# Editing a nanobody against a phosphoribosylaminoimidazole carboxylase ATPase subunit

The nanobody covered a patch of β-strands and adjoining loops, with exposed hydrophobic side chains flanked by charged ones. The target was the phosphoribosylaminoimidazole carboxylase ATPase subunit from Epsilonproteobacteria, possibly a single domain of it.

Target sequence: MKNSNLFEIEQLPQIDSEIFETLIKHKNVTVKKIISNTLKTPQTFVQEEDEFVVLLKGCAKIEINGEIKKLKAGDWLFIPANTTHTLIKTKKTAVWLAVYIY

Starting nanobody (VHH): QVQLVESGGGSVQAGGSLRLSCAASGNVSILNFLGWFRQGPGKEREGVASIGTRSGNPYYTDSVKGRFTISQDNAKNTIYLQMNSLKPEDTAMYFCAGQSGPRRNLFNPQYFDYWGRGTQVTVSS

Predicted complex (target, then binder):
Amino acid sequence: MKNSNLFEIEQLPQIDSEIFETLIKHKNVTVKKIISNTLKTPQTFVQEEDEFVVLLKGCAKIEINGEIKKLKAGDWLFIPANTTHTLIKTKKTAVWLAVYIY
Amino acid sequence: QVQLVESGGGSVQAGGSLRLSCAASGNVSILNFLGWFRQGPGKEREGVASIGTRSGNPYYTDSVKGRFTISQDNAKNTIYLQMNSLKPEDTAMYFCAGQSGPRRNLFNPQYFDYWGRGTQVTVSS
């Protein structure tokens, strides 16, 4: 018998990288767990979907629309479709829950 | 299963132009983002340009902005890279790559799941 827990890390990605796990893919919604291990190289993303994302563990720095946002565990963002955003860095291991709505 | 096949590579003098093509086949409907990467001798693979397949929005690295144009023909499941004002520094193997799913990194190769074999571009001085 096993429990599903967002904080459980089965495999830690290498430093300066991320791994992704799709938790739910249902109709127009995709839910992913993202683990970022000490990101130091800025990563720029864009989605054609709307995105709600919450930081569950760790700290992160993100640039959106020219504004830098510093996130701690519990903080969330809504990123509208087709909005470029840059994940500048994360502290240690960051765990995210992301919901994409199309 | 998705296949990506590049064409249009070759040799050209500095200041010249080339147009690369990348034809996608197989289960192409899963591709949400396509792009071009390049790898020069002794260098790491780097992003060049990318495009959202639904939005049509193009993205460019600073080193090629203004000189290269990415475009798509959805009817043919093909993207193009028009390369103008070529420099010897543009000499590289050029790869077509694709992402599926909602998360799209503009230029980091670790985020692209599908890759072509590459086509060589050589720019002589």

All structures and binding effects were computed, and none was measured experimentally. Residues are numbered sequentially along each chain, not by an antibody scheme. Each candidate was made from, and compared with, the current lead, initially the starting nanobody.

## 1. R103L, R104K and N108D

In the binder's CDR3, Arg103 formed a salt bridge with target Glu18 and lay against Phe20, Ile34 and Phe45. Binder Arg104 paired its backbone with target Val46 and its charge with Glu48 and Glu49, while binder Asn108 hydrogen-bonded to target Gln43.

The candidate was predicted to bind far worse and was dropped. It could not be placed reliably on the target, and the loss could not be assigned to one edit.

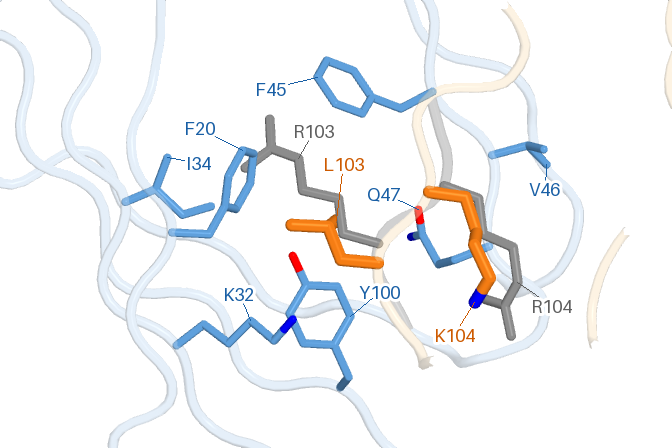
R104K and R103L near target Phe20, Phe45 and Val46, with old side chains in gray, new ones in orange and target residues in blue. These views use one predicted model apiece and draw its polar contacts as dashes; the text follows the consensus of the predictions, so the two can differ.

## 2. T53S

Binder Thr53, in CDR2, only grazed target Glu48. The modelled interaction was essentially unchanged, and the current lead stayed. Serine made the same marginal contact, suggesting that threonine's methyl group contributed little.

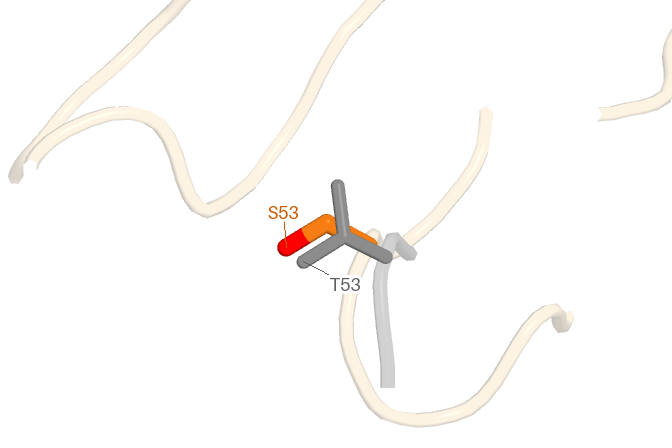
T53S, with no target residue close enough to be drawn.

## 3. G52K, R103W and Y111I

Binder Gly52, in CDR2, had marginal contact with target Glu48. In CDR3, Arg103 reached target Glu18 and the hydrophobic patch, while binder Tyr111 hydrogen-bonded to that glutamate and rested on target Phe20 and Phe45.

The modelled interface deteriorated sharply, and the edits were discarded. No dependable binding arrangement emerged. Removing both polar partners of target Glu18 may have contributed, as may crowding from a lysine in place of glycine.

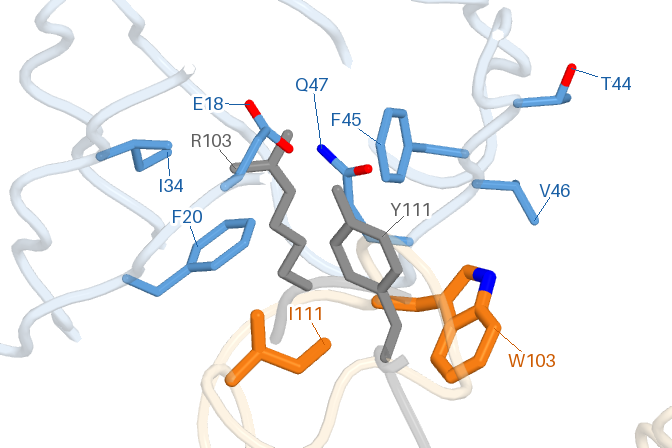
R103W and Y111I near target Glu18, Phe20, Ile34 and Phe45.

## 4. N57R, R103K and R104Y

Binder Asn57, in CDR2, lay just within reach of target Asn82. Binder Arg103 formed its salt bridge with target Glu18, and binder Arg104 formed others with target Glu48 and Glu49.

Together, the edits were predicted to strengthen binding greatly, and the candidate became the current lead. Binder Arg57 packed against target Asn82. Binder Lys103 formed a salt bridge with target Glu51, hydrogen-bonded to His85 and contacted Phe20, Phe45 and Tyr100. Binder Tyr104 gave up the salt bridges but kept the backbone bond to target Val46, packing against it and Gln47. The backbone of binder Gly101 also gained a hydrogen bond to target Lys32, while binder Asn108 lost its packing against target Gln43. Better packing may have outweighed the lost charge pairs, but no edit was isolated.

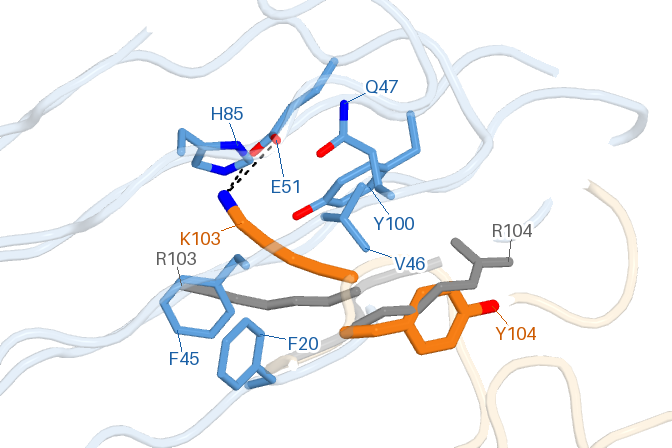
R103K and R104Y near target Phe45, Val46, Gln47, Glu51 and His85.

## 5. F33L

Binder Phe33, in CDR1, rested against target Val46. With leucine, the modelled interaction got much weaker, so phenylalanine was kept. Leu33 made no persistent contact with the target, probably because it lacked the ring's reach and broad face.

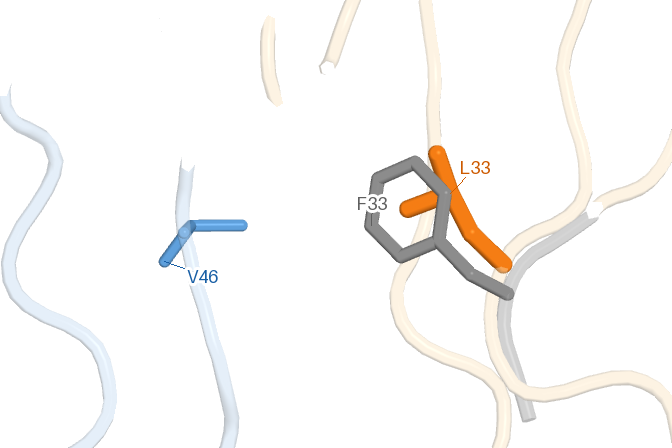
F33L beside target Val46.

## 6. L106I

Binder Leu106, in CDR3, shared a backbone hydrogen bond with target Thr44 and packed against Thr44 and Val46. The isoleucine candidate was predicted to bind worse and was set aside. It retained those contacts and added target Phe45, so the contacts did not explain the loss. Branching closer to the backbone may have strained the loop.

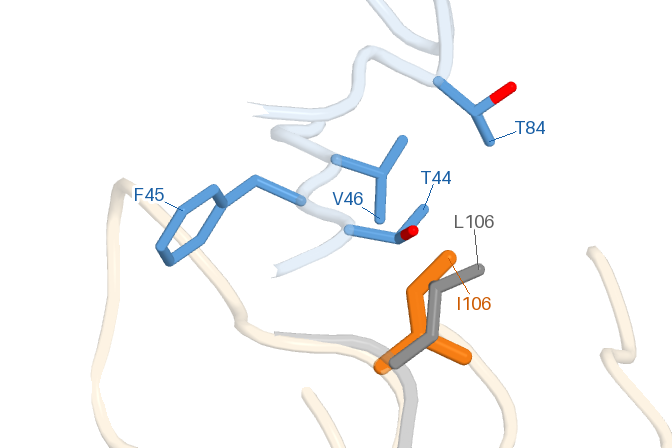
L106I near target Thr44, Phe45, Val46 and Thr84.

## 7. S55T, N105F and Y111L

Binder Ser55, in CDR2, hydrogen-bonded to target Glu48 through both backbone and side chain. In CDR3, Asn105 and Tyr111 hydrogen-bonded to target Gln43 and Glu18, respectively. Both lay against target Phe45, and the tyrosine also touched target Phe20.

The modelled interface deteriorated severely, leaving the current lead in place. The binder's position became uncertain. Two hydrogen-bonding side chains had become nonpolar, a plausible cause that could not be separated from S55T.

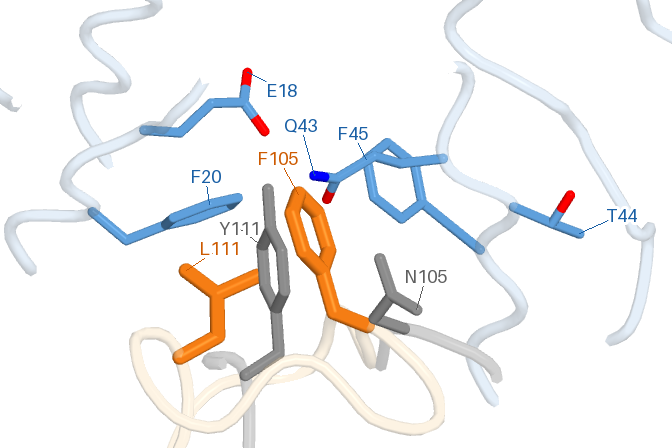
N105F and Y111L near target Glu18, Phe20, Gln43 and Phe45.

## 8. F33M, R57N and Q110G

Binder Phe33 packed against target Val46, and binder Arg57 against target Asn82. Gln110, in CDR3, only brushed target Asp16, Ser17 and Glu18.

This combination was predicted to weaken binding and was not kept. Binder Met33 and Asn57 scarcely reached their partners, and Gly110 had no lasting contact. Binder Tyr104 gained packing and a hydrogen bond with target Glu48, but binder Gly101 lost its bond to target Lys32, and binder Pro102 its contact with target Thr30. Looser packing at several sites was a likely cause.

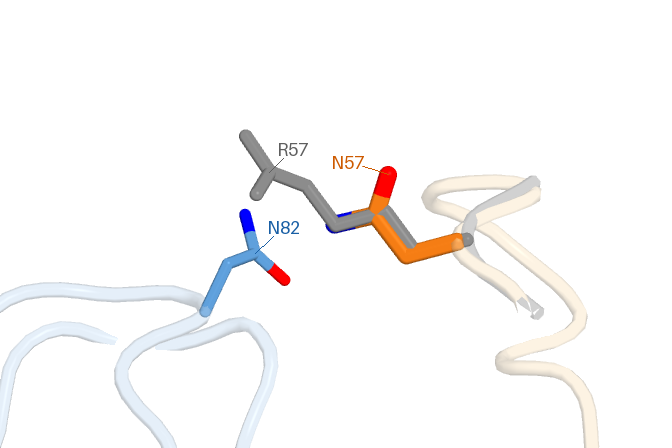
R57N beside target Asn82.

## 9. K103R

Binder Lys103 interacted with target Glu51 and His85 and lay against Phe20, Phe45 and Tyr100. With arginine restored, the modelled interaction got stronger, and this candidate became the current lead.

Binder Arg103 recovered the salt bridge to target Glu18 and packed against Ile34, Phe45 and Tyr100, although the bond from binder Gly101 to target Lys32 disappeared. Arginine's longer reach and flat charged group probably suited this mixed acidic and aromatic site. The result also implied that the gain in candidate 4 came from N57R, R104Y or both.

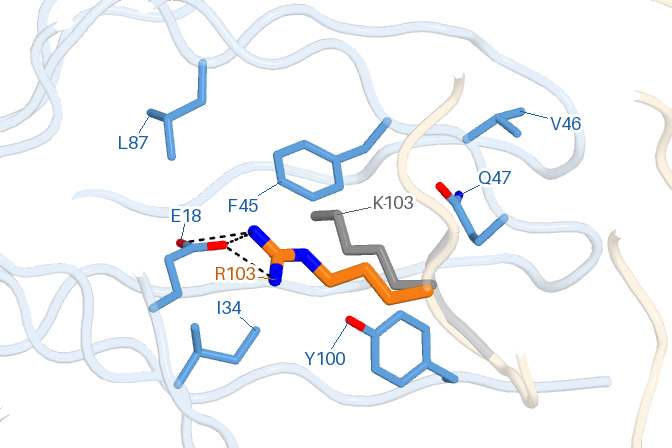
K103R near target Glu18, Ile34, Phe45 and Tyr100.

## 10. T53K, R57L and N105H

Binder Thr53 grazed target Glu48, binder Arg57 lay against target Asn82, and binder Asn105 contacted target Gln43 and Phe45. The candidate was predicted to bind much worse, and none of its edits was carried forward.

Binder Lys53 and Leu57 made the same contacts as their predecessors. Binder His105 kept the hydrogen bond to target Gln43 and added packing and a bond to the backbone of target Thr44. These contacts offered no explanation for the loss.

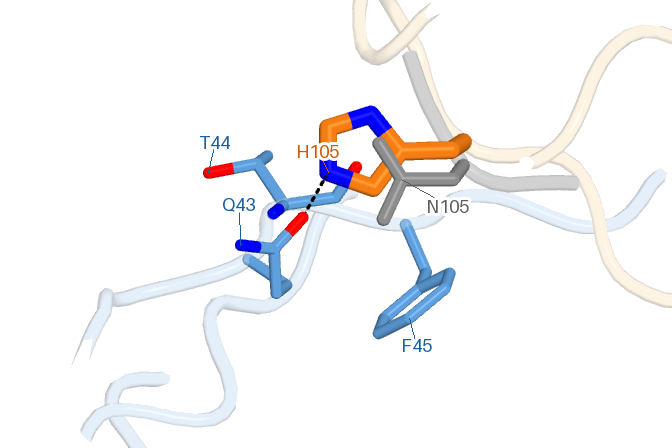
N105H near target Gln43, Thr44 and Phe45.

## 11. R54Y

Binder Arg54, in CDR2, formed salt bridges with target Glu48 and Glu49 and a backbone hydrogen bond to Glu48. The modelled interface deteriorated with tyrosine, so arginine stayed. Tyr54 merely packed against target Glu48, suggesting that this acidic loop favored a positively charged partner.

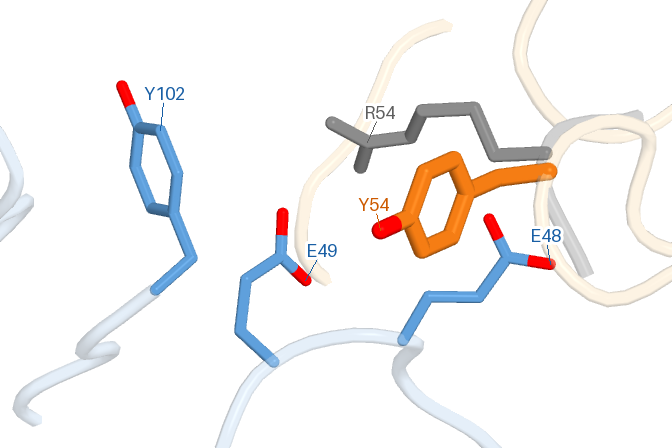
R54Y near target Glu48, Glu49 and Tyr102.

## 12. Y59N

Binder Tyr59, in CDR2, lay across target Val46 and Thr84. Asparagine was predicted to weaken binding and was not adopted. It held no stable contact with the target, presumably being too short to replace the ring.

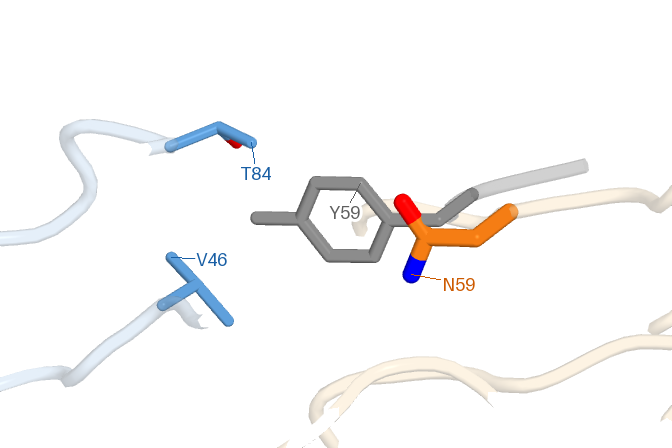
Y59N near target Val46 and Thr84.

## 13. G101D

Binder Gly101, in CDR3, made only slight contact with target Lys32. The aspartate candidate was predicted to bind better and became the current lead.

Binder Asp101 formed a salt bridge with target Lys25, while binder Pro102 exchanged packing against target Lys32 for a backbone hydrogen bond to it. The added negative charge probably complemented this basic edge of the site.

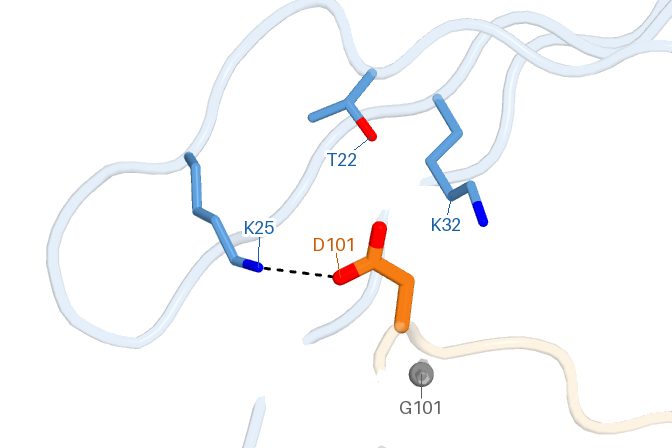
G101D near target Thr22, Lys25 and Lys32.

## 14. Y59M

Binder Tyr59 still covered target Val46 and Thr84. With methionine, the modelled interaction got far weaker, and tyrosine was retained. Like asparagine, methionine failed to maintain contact, suggesting that the ring's shape mattered more than hydrophobicity alone. The contacts did not explain why methionine fared worse.

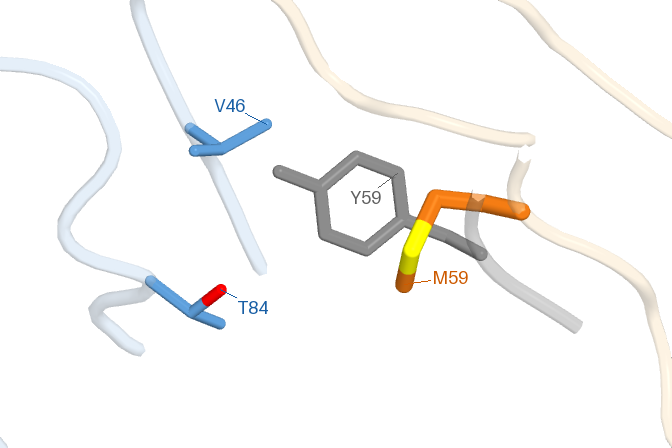
Y59M near target Val46 and Thr84.

## 15. R103W

Binder Arg103 paired with target Glu18 and packed against Ile34 and Phe45. Tryptophan was predicted to weaken binding drastically, and the current lead stood. No reliable complex was obtained, as with the earlier combinations containing leucine or tryptophan here. The site appeared to need a slender, positively charged side chain despite its hydrophobic lining.

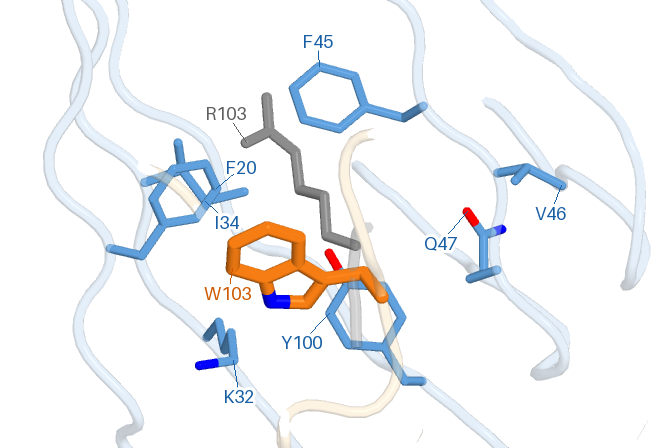
R103W near target Phe20, Ile34, Phe45 and Tyr100.

## 16. T53P

Binder Thr53 remained at the margin of target Glu48. The modelled interface deteriorated greatly with proline, and the edit was dropped.

The marginal contact persisted. Binder Asp101 gained a salt bridge with target Lys32, while binder Pro102 lost its hydrogen bond to that lysine. These shifts hardly explained so large a loss. Unlike serine, proline restricts the backbone and removes its amide hydrogen, which may have distorted CDR2.

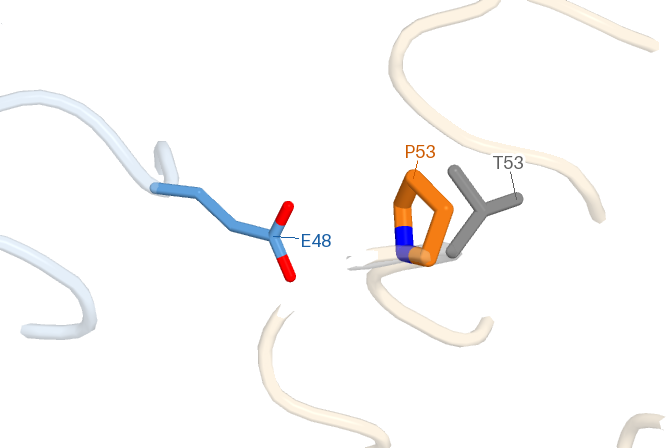
T53P beside target Glu48.

## 17. N105L

Binder Asn105 hydrogen-bonded to target Gln43 and lay against Phe45. The leucine candidate was predicted to bind far worse and was discarded. Its placement on the target was uncertain. Leucine is similar in size but cannot make the side-chain hydrogen bond, which may explain the loss. That bond alone had not rescued the histidine-containing candidate 10.

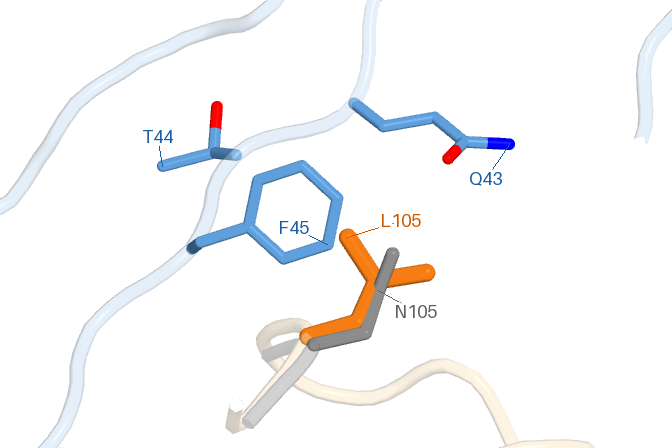
N105L near target Gln43, Thr44 and Phe45.

## The final design and the target's preferences

Candidate 13 was the best overall, differing from the start by N57R, G101D and R104Y. It was predicted to bind far better than the starting nanobody, with a confidently modelled interface.

Final sequence: QVQLVESGGGSVQAGGSLRLSCAASGNVSILNFLGWFRQGPGKEREGVASIGTRSGRPYYTDSVKGRFTISQDNAKNTIYLQMNSLKPEDTAMYFCAGQSDPRYNLFNPQYFDYWGRGTQVTVSS

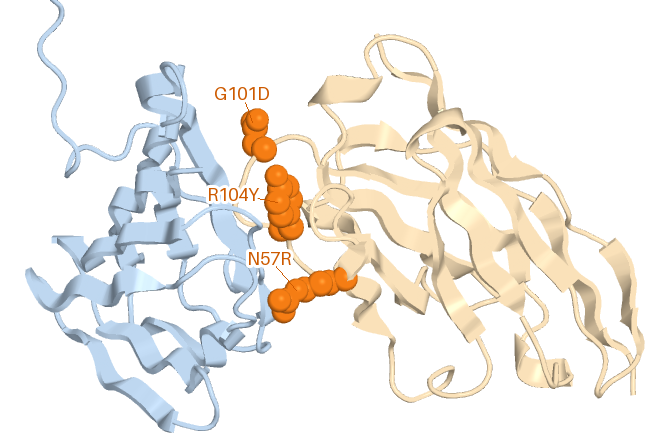
The final complex, with the target in pale blue, the binder in pale orange and side chains that differ from the start as orange spheres.

The predictions favored a CDR3 whose backbone paired with target Val46 and Thr44 through binder positions 104 and 106, with leucine preferred to isoleucine at 106. They also favored aromatic rings around target Val46, supplied by binder Phe33 and Tyr59. Binder Tyr104 and Arg57 were favored as a pair, their separate contributions unresolved.

Preferred charges complemented the local surface: binder Arg103 for target Glu18, binder Arg54 for target Glu48 and Glu49, and binder Asp101 for target Lys25. Small, polar Asn105 suited target Gln43. Binder Ser55 and Tyr111 kept their hydrogen bonds to target Glu48 and Glu18, and binder Asn108 its bond to target Gln43, but none was edited alone.

The predictions argued against replacing the rings at binder positions 33 and 59 with the nonaromatic side chains tried, removing the positive charge at 54 or 103, making 105 nonpolar, or placing proline at 53.